Client: The target is an acyl-CoA thioesterase from the Terrabacteria group: MDIVPVTTRHLVKNADLNHHGTLFAGRMAEWFVETGLMAAAAFIPVENIVCLNIHNMVFKKPVQLGEIVKFTGKIVLAGRTSLIANICMRVGDTEIVNGFITYVNVGKNGRPIPHNVVIEATREEDIALQEQAKKLHR

The starting nanobody, numbered sequentially, is: DVQLVESGGGVVQPGGSLRLSCVASGYSISSFIMGWYRQAPGKEREKVAHILLSGYTLYADSAKGRFTISRDESKNTVYLQMNSLRPEDTAAYYCRAFTLFSGPGYWGQGTLVTVSS

Co-folded model of the target and the binder:
């Protein structure tokens, strides 16, 4: 199955700011994780998805009130019970965050269970992301 | 204790509309992914719609274009607006709250929707 991105967008509002007047990192992390969730939900039921690991989140620049942030999430690797997403956050052309999350498919008892998802990276950029995700795979 | 109470079910003709409500107590709905599920007689429970903490929504294919999930945090309530109802929408409808992190989540007791002439 070819890699298809999911996009989310948020206007940064007053309620989203920290005490320094920039976008609160906790809010960014929520949006980051939920974008990866939406990508994973294309393959497995959302109620079976548990976030196992947020591998890396480096906040490169502060984000200001009134800016529009765009998240792009895509599943780049499928393990036996896991899916690894790449999520990128941008303001205009500026990349703010780029990172990976491992989600796990779980059953009713909360234990990991296999899924039948197959991910094939065909575009050069997606192949590179898949190779990075393989280093995180357990 | 955390409780979810559904209401708004009933009997409606095909093509009709209903709005279901799910009132939460003991917690704020802003902390959970909220969802609607349904179970028709003799069938397994299936997802209908979810609303994420950010407000983004996910729908089952059978619900897209006809149903809308929404929430009102001031009333601690989640809604399912159901339009263009069909006989196959007849089911018990359940509200659920859960997170992406471990834990079993919470279920409501259900409200019945019957779509018939």
């Amino acid at each position: 199955m070819d890699i298809v991105p999911v996009t989310t967008r948020h206007l940064v509002k007053n309620a989203d700011l920290n005490h320094h007047g920039t976008l609160f990192a906790g809010r960014m992390a929520e949006w980051f994780v939920e974008t990866g969730l939406m990508a994973a939900a294309a393959f497995i039921p959302v109620e079976n998805i548990v976030c196992l690991n947020i591998h890396n989140m480096v906040f490169k620049k502060p984000v200001q009130l009134g800016e529009i942030v765009k998240f792009t999430g895509k599943i780049v690797l499928a393990g036996r019970t896991s899916l690894i997403a790449n999520i990128c956050m941008r303001v205009g052309d500026t990349e703010i965050v780029n990172g990976f999350i491992t989600y796990v498919n779980v059953g009713k008892n909360g234990r990991p269970i296999p899924h039948n998802v197959v991910i094939e990276a065909t575009r050069e950029e997606d192949i590179a992301l898949q190779e990075q995700a393989k280093k995180l795979h357990r | 204790d955390v409780q979810l109470v559904e209401s708004g079910g009933g009997v409606v003709q095909p093509g009709g509309s209903l709005r279901l409500s799910c009132v939460a107590s003991g917690y704020s709905i802003s902390s959970f992914i909220m969802g609607w599920y349904r179970q028709a007689p003799g069938k397994e429970r299936e997802k209908v719609a979810h609303i994420l903490l950010s407000g983004y929504t996910l729908y089952a294919d059978s619900a897209k274009g006809r149903f809308t999930i929404s929430r009102d945090e001031s009333k601690n309530t989640v809604y399912l607006q159901m339009n263009s109802l069909r006989p196959e929408d007849t089911a018990a409808y359940y509200c659920r709250a859960f997170t992406l992190f471990s834990g079993p989540g919470y279920w409501g007791q259900g409200t019945l929707v019957t779509v018939s002439s």

Consultant: All structures and binding outcomes here are computed predictions, not measurements.

Client: What does L100T do? In the binder's CDR3, Leu100 lies against target Leu37 and Ile49 and forms a backbone hydrogen bond with Cys51.

Consultant: It is expected to reduce affinity. Thr100 keeps only the Leu37 contact, probably because a shorter, more polar side chain covers this hydrophobic patch less well.

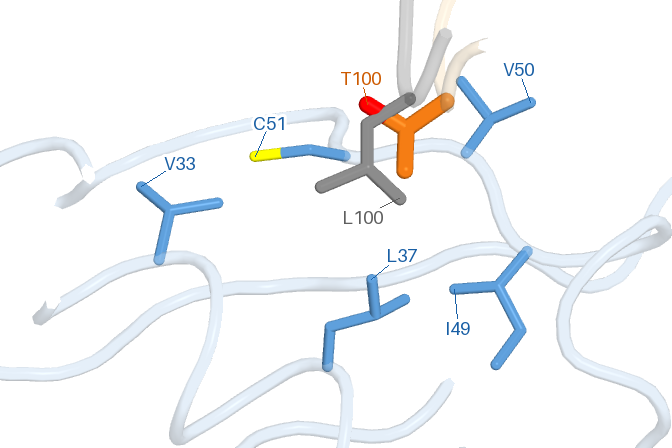
L100T near target Leu37, Ile49 and Cys51, with the old side chain gray, the new one orange and target residues blue. Each close-up shows one of several predicted models, with close polar atoms joined by dashes; a bond that most other predictions lack is treated as absent in the text.

Client: What about S54D, F98L and L100A? Ser54 in CDR2 hydrogen-bonds to target Glu34, Phe98 in CDR3 rests on target Val46 and Glu47, and Leu100 is as before.

Consultant: The set is predicted to be highly damaging, leaving no reliable binding pose. Aspartate may repel Glu34, while the other changes remove hydrophobic bulk.

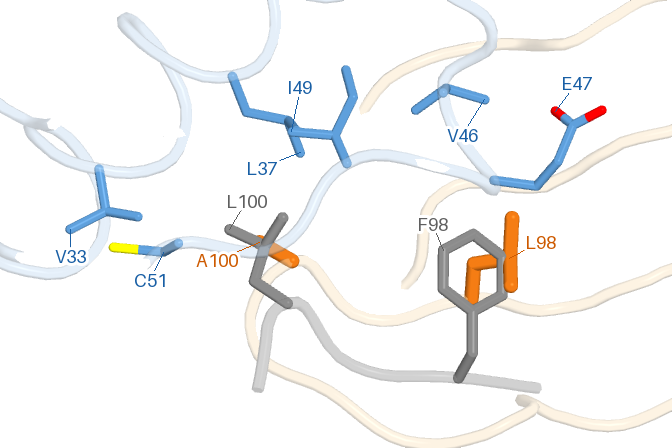
L100A and F98L near target Leu37, Val46, Glu47 and Ile49.

Client: And L53F, Y56V and R96S? In CDR2, Leu53 touches target Glu30 and bonds to Glu34 through its backbone, while Tyr56 covers target Thr8, His10 and Met38 and hydrogen-bonds to Arg9's backbone. Arg96 in CDR3 grazes target Glu47.

Consultant: They are predicted to destabilize the complex severely, and its arrangement becomes uncertain. Valine may be too short to span Tyr56's patch, though no change is isolated.

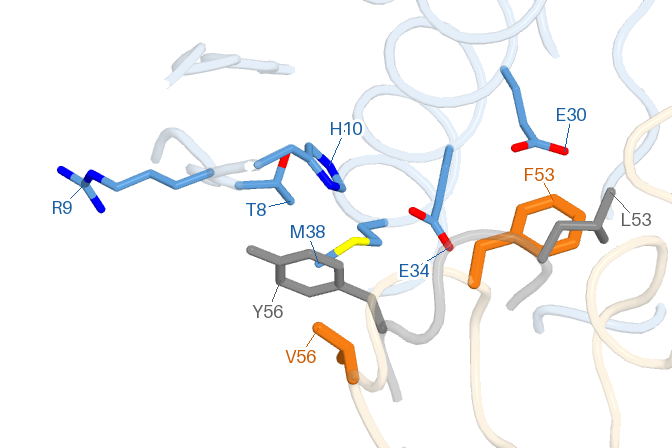
Y56V and L53F near target Thr8, His10, Glu30 and Met38.

Client: Suppose L53I, Y56K and L100A alter those two CDR2 sites and the leucine on target Leu37 and Ile49?

Consultant: That is expected to reduce affinity sharply, with no dependable pose. Lysine beside Met38 and a much smaller residue at binder position 100 could both weaken hydrophobic packing.

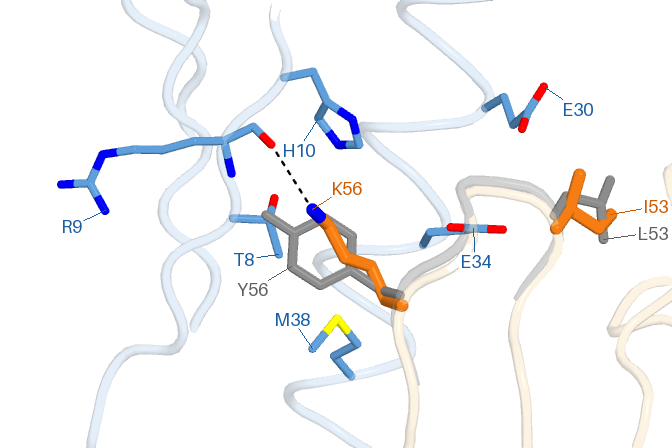
Y56K and L53I near target Thr8, His10, Glu30 and Met38.

Client: How about S54G, L58F and R96Y? Ser54 bonds to target Glu34, Leu58 in CDR2 meets target Met38 and Val46, and Arg96 skims target Glu47.

Consultant: This candidate is predicted to be strongly deleterious and has no convincing placement. Glycine lacks serine's hydrogen-bonding hydroxyl, and the two new rings may fit poorly.

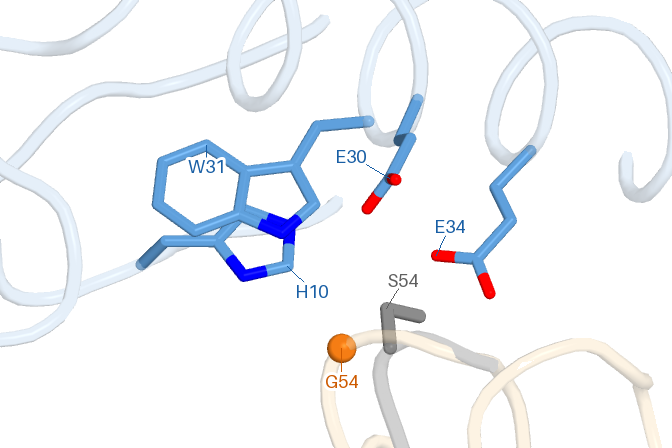
S54G near target Glu30, Trp31 and Glu34.

Client: What of S54K, L58W and F101M? Ser54 and Leu58 have those same contacts, and Phe101 in CDR3 leans on target Cys51.

Consultant: A large loss of affinity is expected, and the pose is unresolved. Lysine complements Glu34's charge but may be too long to replace serine, and tryptophan may crowd its site.

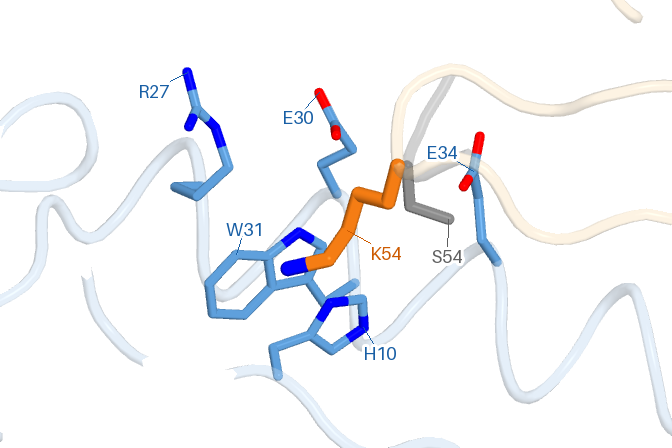
S54K, overlaid on the parent's pose, near target Glu30, Trp31 and Glu34.

Client: Consider L52H, S54H and Y56I, all in CDR2. Leu52 sits against target Glu34, Leu37 and Met38, Ser54 bonds to Glu34, and Tyr56 covers the Thr8, His10 and Met38 patch.

Consultant: Together they are predicted to be very damaging, with no trustworthy pose. Polar histidine may suit the Leu37 and Met38 surface poorly.

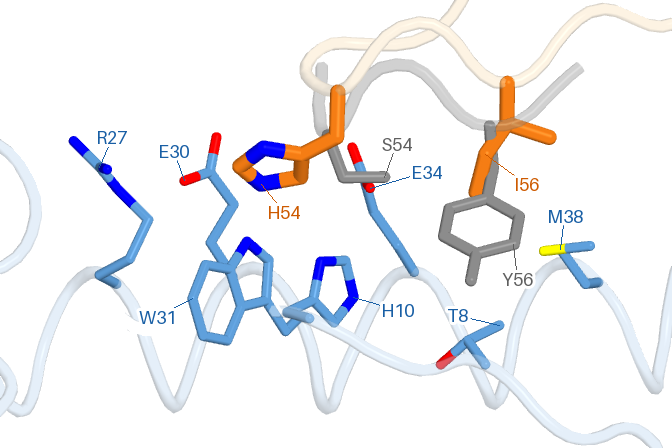
S54H and Y56I near target His10, Glu34 and Met38.

Client: What happens with L52F, R96K and L100T? The old residues touch the target's Glu34–Met38 stretch, the edge of Glu47, and the Leu37, Ile49 and Cys51 patch, respectively.

Consultant: This is expected to enhance affinity and becomes the parent sequence. Phe52 keeps leucine's contacts and adds target Val46, which binder Leu58 gives up. Lys96 still only brushes Glu47. Thr100 loses Ile49 but retains Leu37 and the backbone bond to Cys51. Since L100T alone was unfavorable, the larger ring at 52 is a plausible but unproven source of the gain.

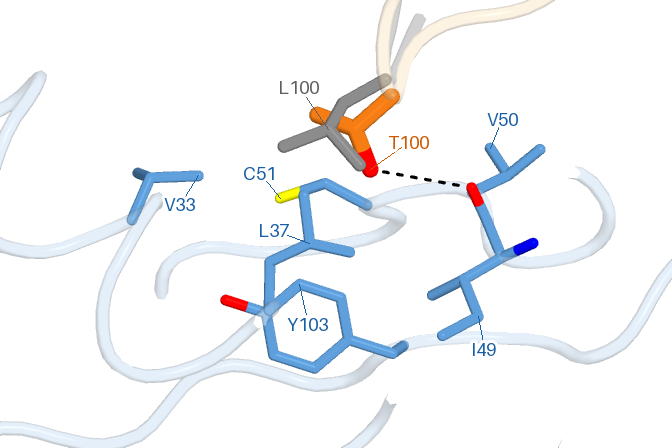
L100T near target Leu37, Ile49 and Cys51.

Client: And I33V? Ile33 in CDR1 makes only glancing contact with target Leu37.

Consultant: It is predicted to destabilize the complex greatly, leaving no credible pose. So light a contact does not explain this; perhaps isoleucine supports the neighboring binder loops.

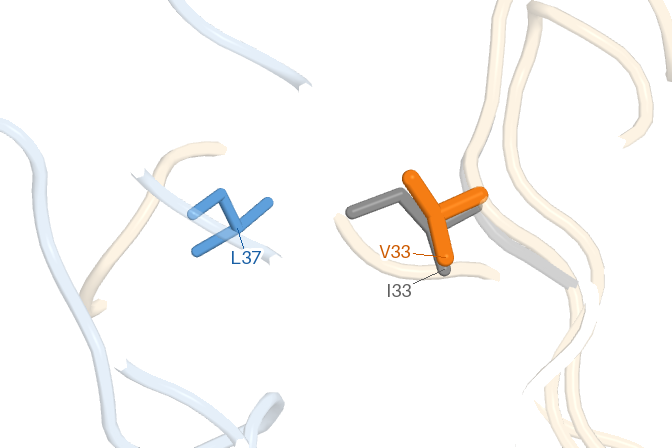
I33V, overlaid on the parent's pose, beside target Leu37.

Client: What about S31R, Y56L and G103A? Ser31 in CDR1 and Gly103 in CDR3 have no stable target contact, while Tyr56 covers target Thr8, His10 and Met38 and bonds to Arg9.

Consultant: The combination is predicted to be advantageous and is carried forward. Leu56 keeps the packing without the Arg9 bond, suggesting that bond is dispensable. Arg31 and Ala103 make no lasting contact, but binder Thr100 gains a hydrogen bond to target Cys51's backbone. No single change can be credited.

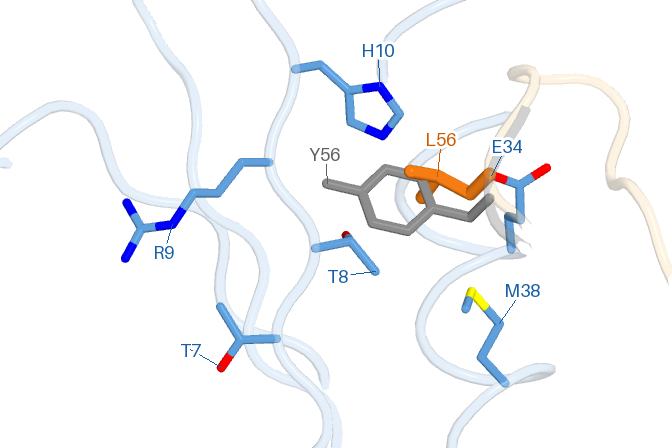
Y56L near target Thr8, Arg9, His10 and Met38.

Client: Take F52S, T57N and F101I. Phe52 spans target Glu34, Leu37, Met38 and Val46, Thr57 in CDR2 grazes Met38, and Phe101 contacts Cys51.

Consultant: They are predicted to be severely deleterious, and the pose becomes unclear. Serine would probably leave a gap where the ring sat.

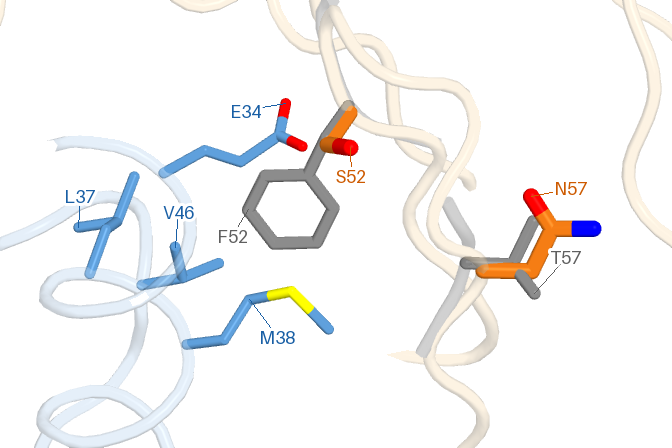
F52S and T57N, overlaid on the parent's pose, near target Leu37, Met38 and Val46.

Client: And F52L, L53H and S54R? All three old residues meet target Glu34, with Phe52 also covering the hydrophobic residues nearby.

Consultant: Affinity is expected to fall steeply, with no reliable pose. The starting design accommodates Leu52, so suspicion falls more on histidine and the bulky arginine.

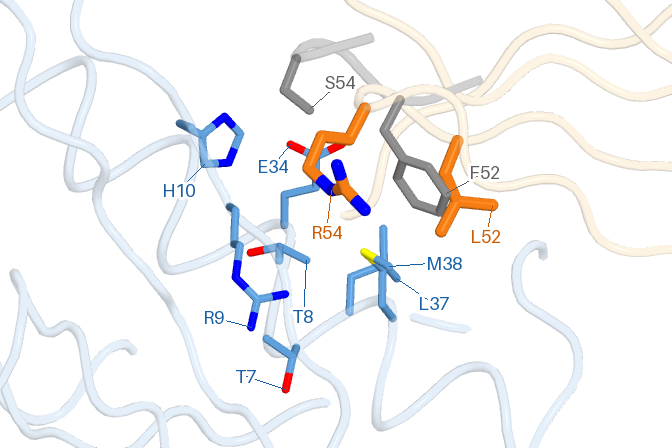
S54R and F52L near target Glu34, Leu37 and Met38.

Client: How do L53V, L56F and F98G fare? Leu53's backbone bonds to target Glu34, Leu56 covers Thr8, His10 and Met38, and Phe98 rests on Val46 and Glu47.

Consultant: They are predicted to be highly damaging, and no clear pose emerges. Position 56 previously held a ring, so removing Phe98's side chain seems a likelier cause than L56F.

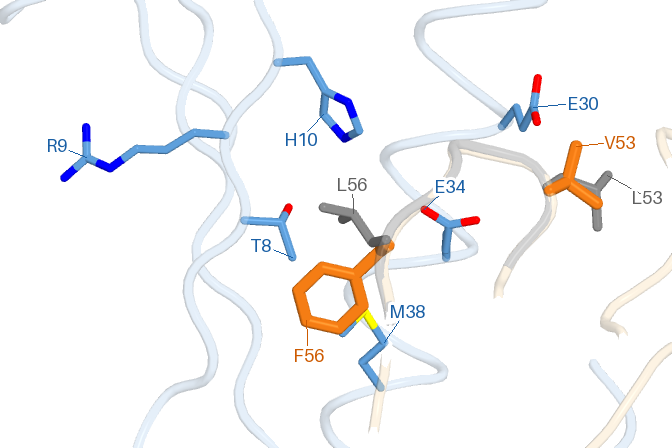
L56F and L53V, overlaid on the parent's pose, near target His10, Glu34 and Met38.

Client: What about L58F alone? Leu58 now touches just target Met38.

Consultant: It is expected to reduce affinity substantially. Phe58 holds no consistent target contact, suggesting that a rigid ring cannot settle where leucine does.

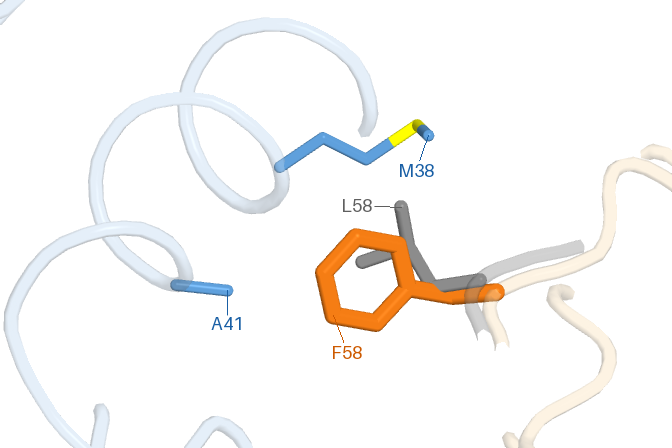
L58F near target Met38 and Ala41.

Client: And P104A? Pro104 in CDR3 has no persistent target contact.

Consultant: This is predicted to be beneficial, giving a new parent sequence. Ala104 makes no steady contact either, but neighboring Ala103 now touches target Gly110. Removing proline's backbone constraint may let the loop shift toward the target.

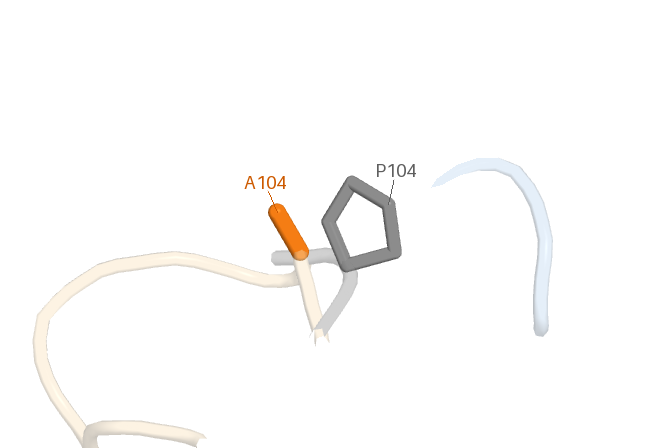
P104A, with no target residue close enough to be drawn.

Client: Consider F52Y, F101K and S102A. Phe52 spans target Glu34, Leu37, Met38 and Val46, Phe101 leans on Cys51, and Ser102 in CDR3 brushes Val50.

Consultant: They are predicted to destabilize the complex markedly, leaving its geometry uncertain. A hydroxyl and a charge may both be poorly accommodated against nonpolar surfaces.

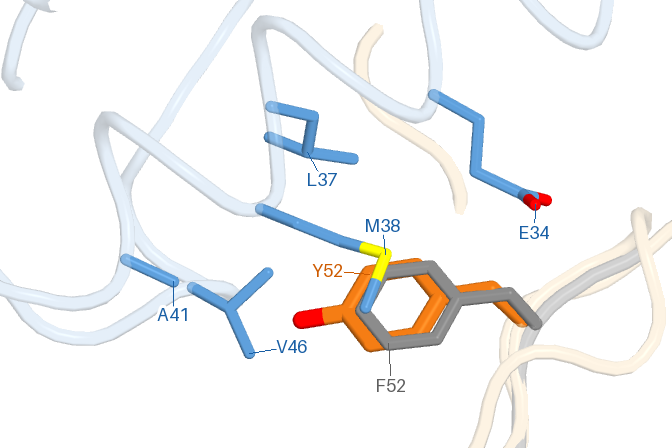
F52Y, overlaid on the parent's pose, near target Leu37, Met38 and Val46.

Client: What about L53I, L58V and F98G? Leu53 bonds to target Glu34, Leu58 touches Met38, and Phe98 covers Val46 and Glu47.

Consultant: This candidate is predicted to be strongly deleterious, without a dependable pose. Shrinking residues 58 and 98 probably strips away packing, though their effects cannot be separated.

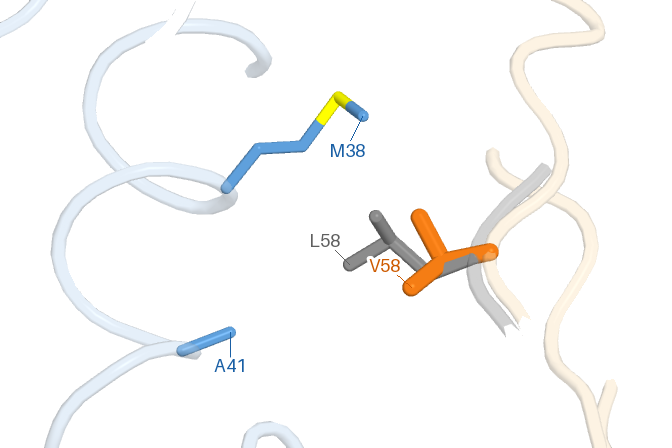
L58V, overlaid on the parent's pose, near target Met38 and Ala41.

Client: Which design is best overall?

Consultant: The one carrying S31R, L52F, Y56L, R96K, L100T, G103A and P104A. It has a confidently modelled interface and is expected to bind far better than the starting design: DVQLVESGGGVVQPGGSLRLSCVASGYSISRFIMGWYRQAPGKEREKVAHIFLSGLTLYADSAKGRFTISRDESKNTVYLQMNSLRPEDTAAYYCKAFTTFSAAGYWGQGTLVTVSS

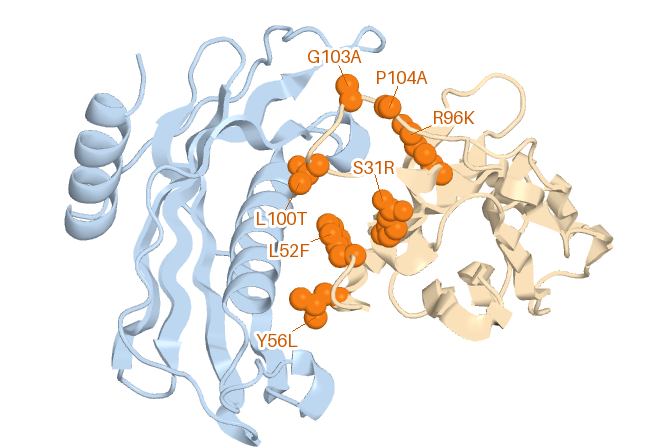
The final complex, with the target pale blue, the binder pale orange and changed side chains as orange spheres.

Client: So what does this target want from a binder?

Consultant: The predictions favor hydrophobic cover over target Leu37, Met38 and Val46, edged with hydrogen bonds. In CDR2, that means phenylalanine at 52, leucines at 56 and 58, and Leu53's backbone and the small, polar Ser54 bonding to target Glu34. Binder His50 and Phe98 cover target Val46, while Phe98, Lys96 and framework Tyr37 meet target Glu47, the tyrosine with a hydrogen bond.

In CDR3, they favor Phe101 on target Cys51 and alanine over proline at 104. Thr100 bonds to the target backbone at Ile49 and Cys51, but is favored only in company with other changes.

The clearest things to avoid are valine at binder position 33 and phenylalanine at 58. Replacing Leu53, Ser54, Phe98 or Phe101, or putting a polar group at 52, also looks unfavorable, although that evidence comes only from combined changes.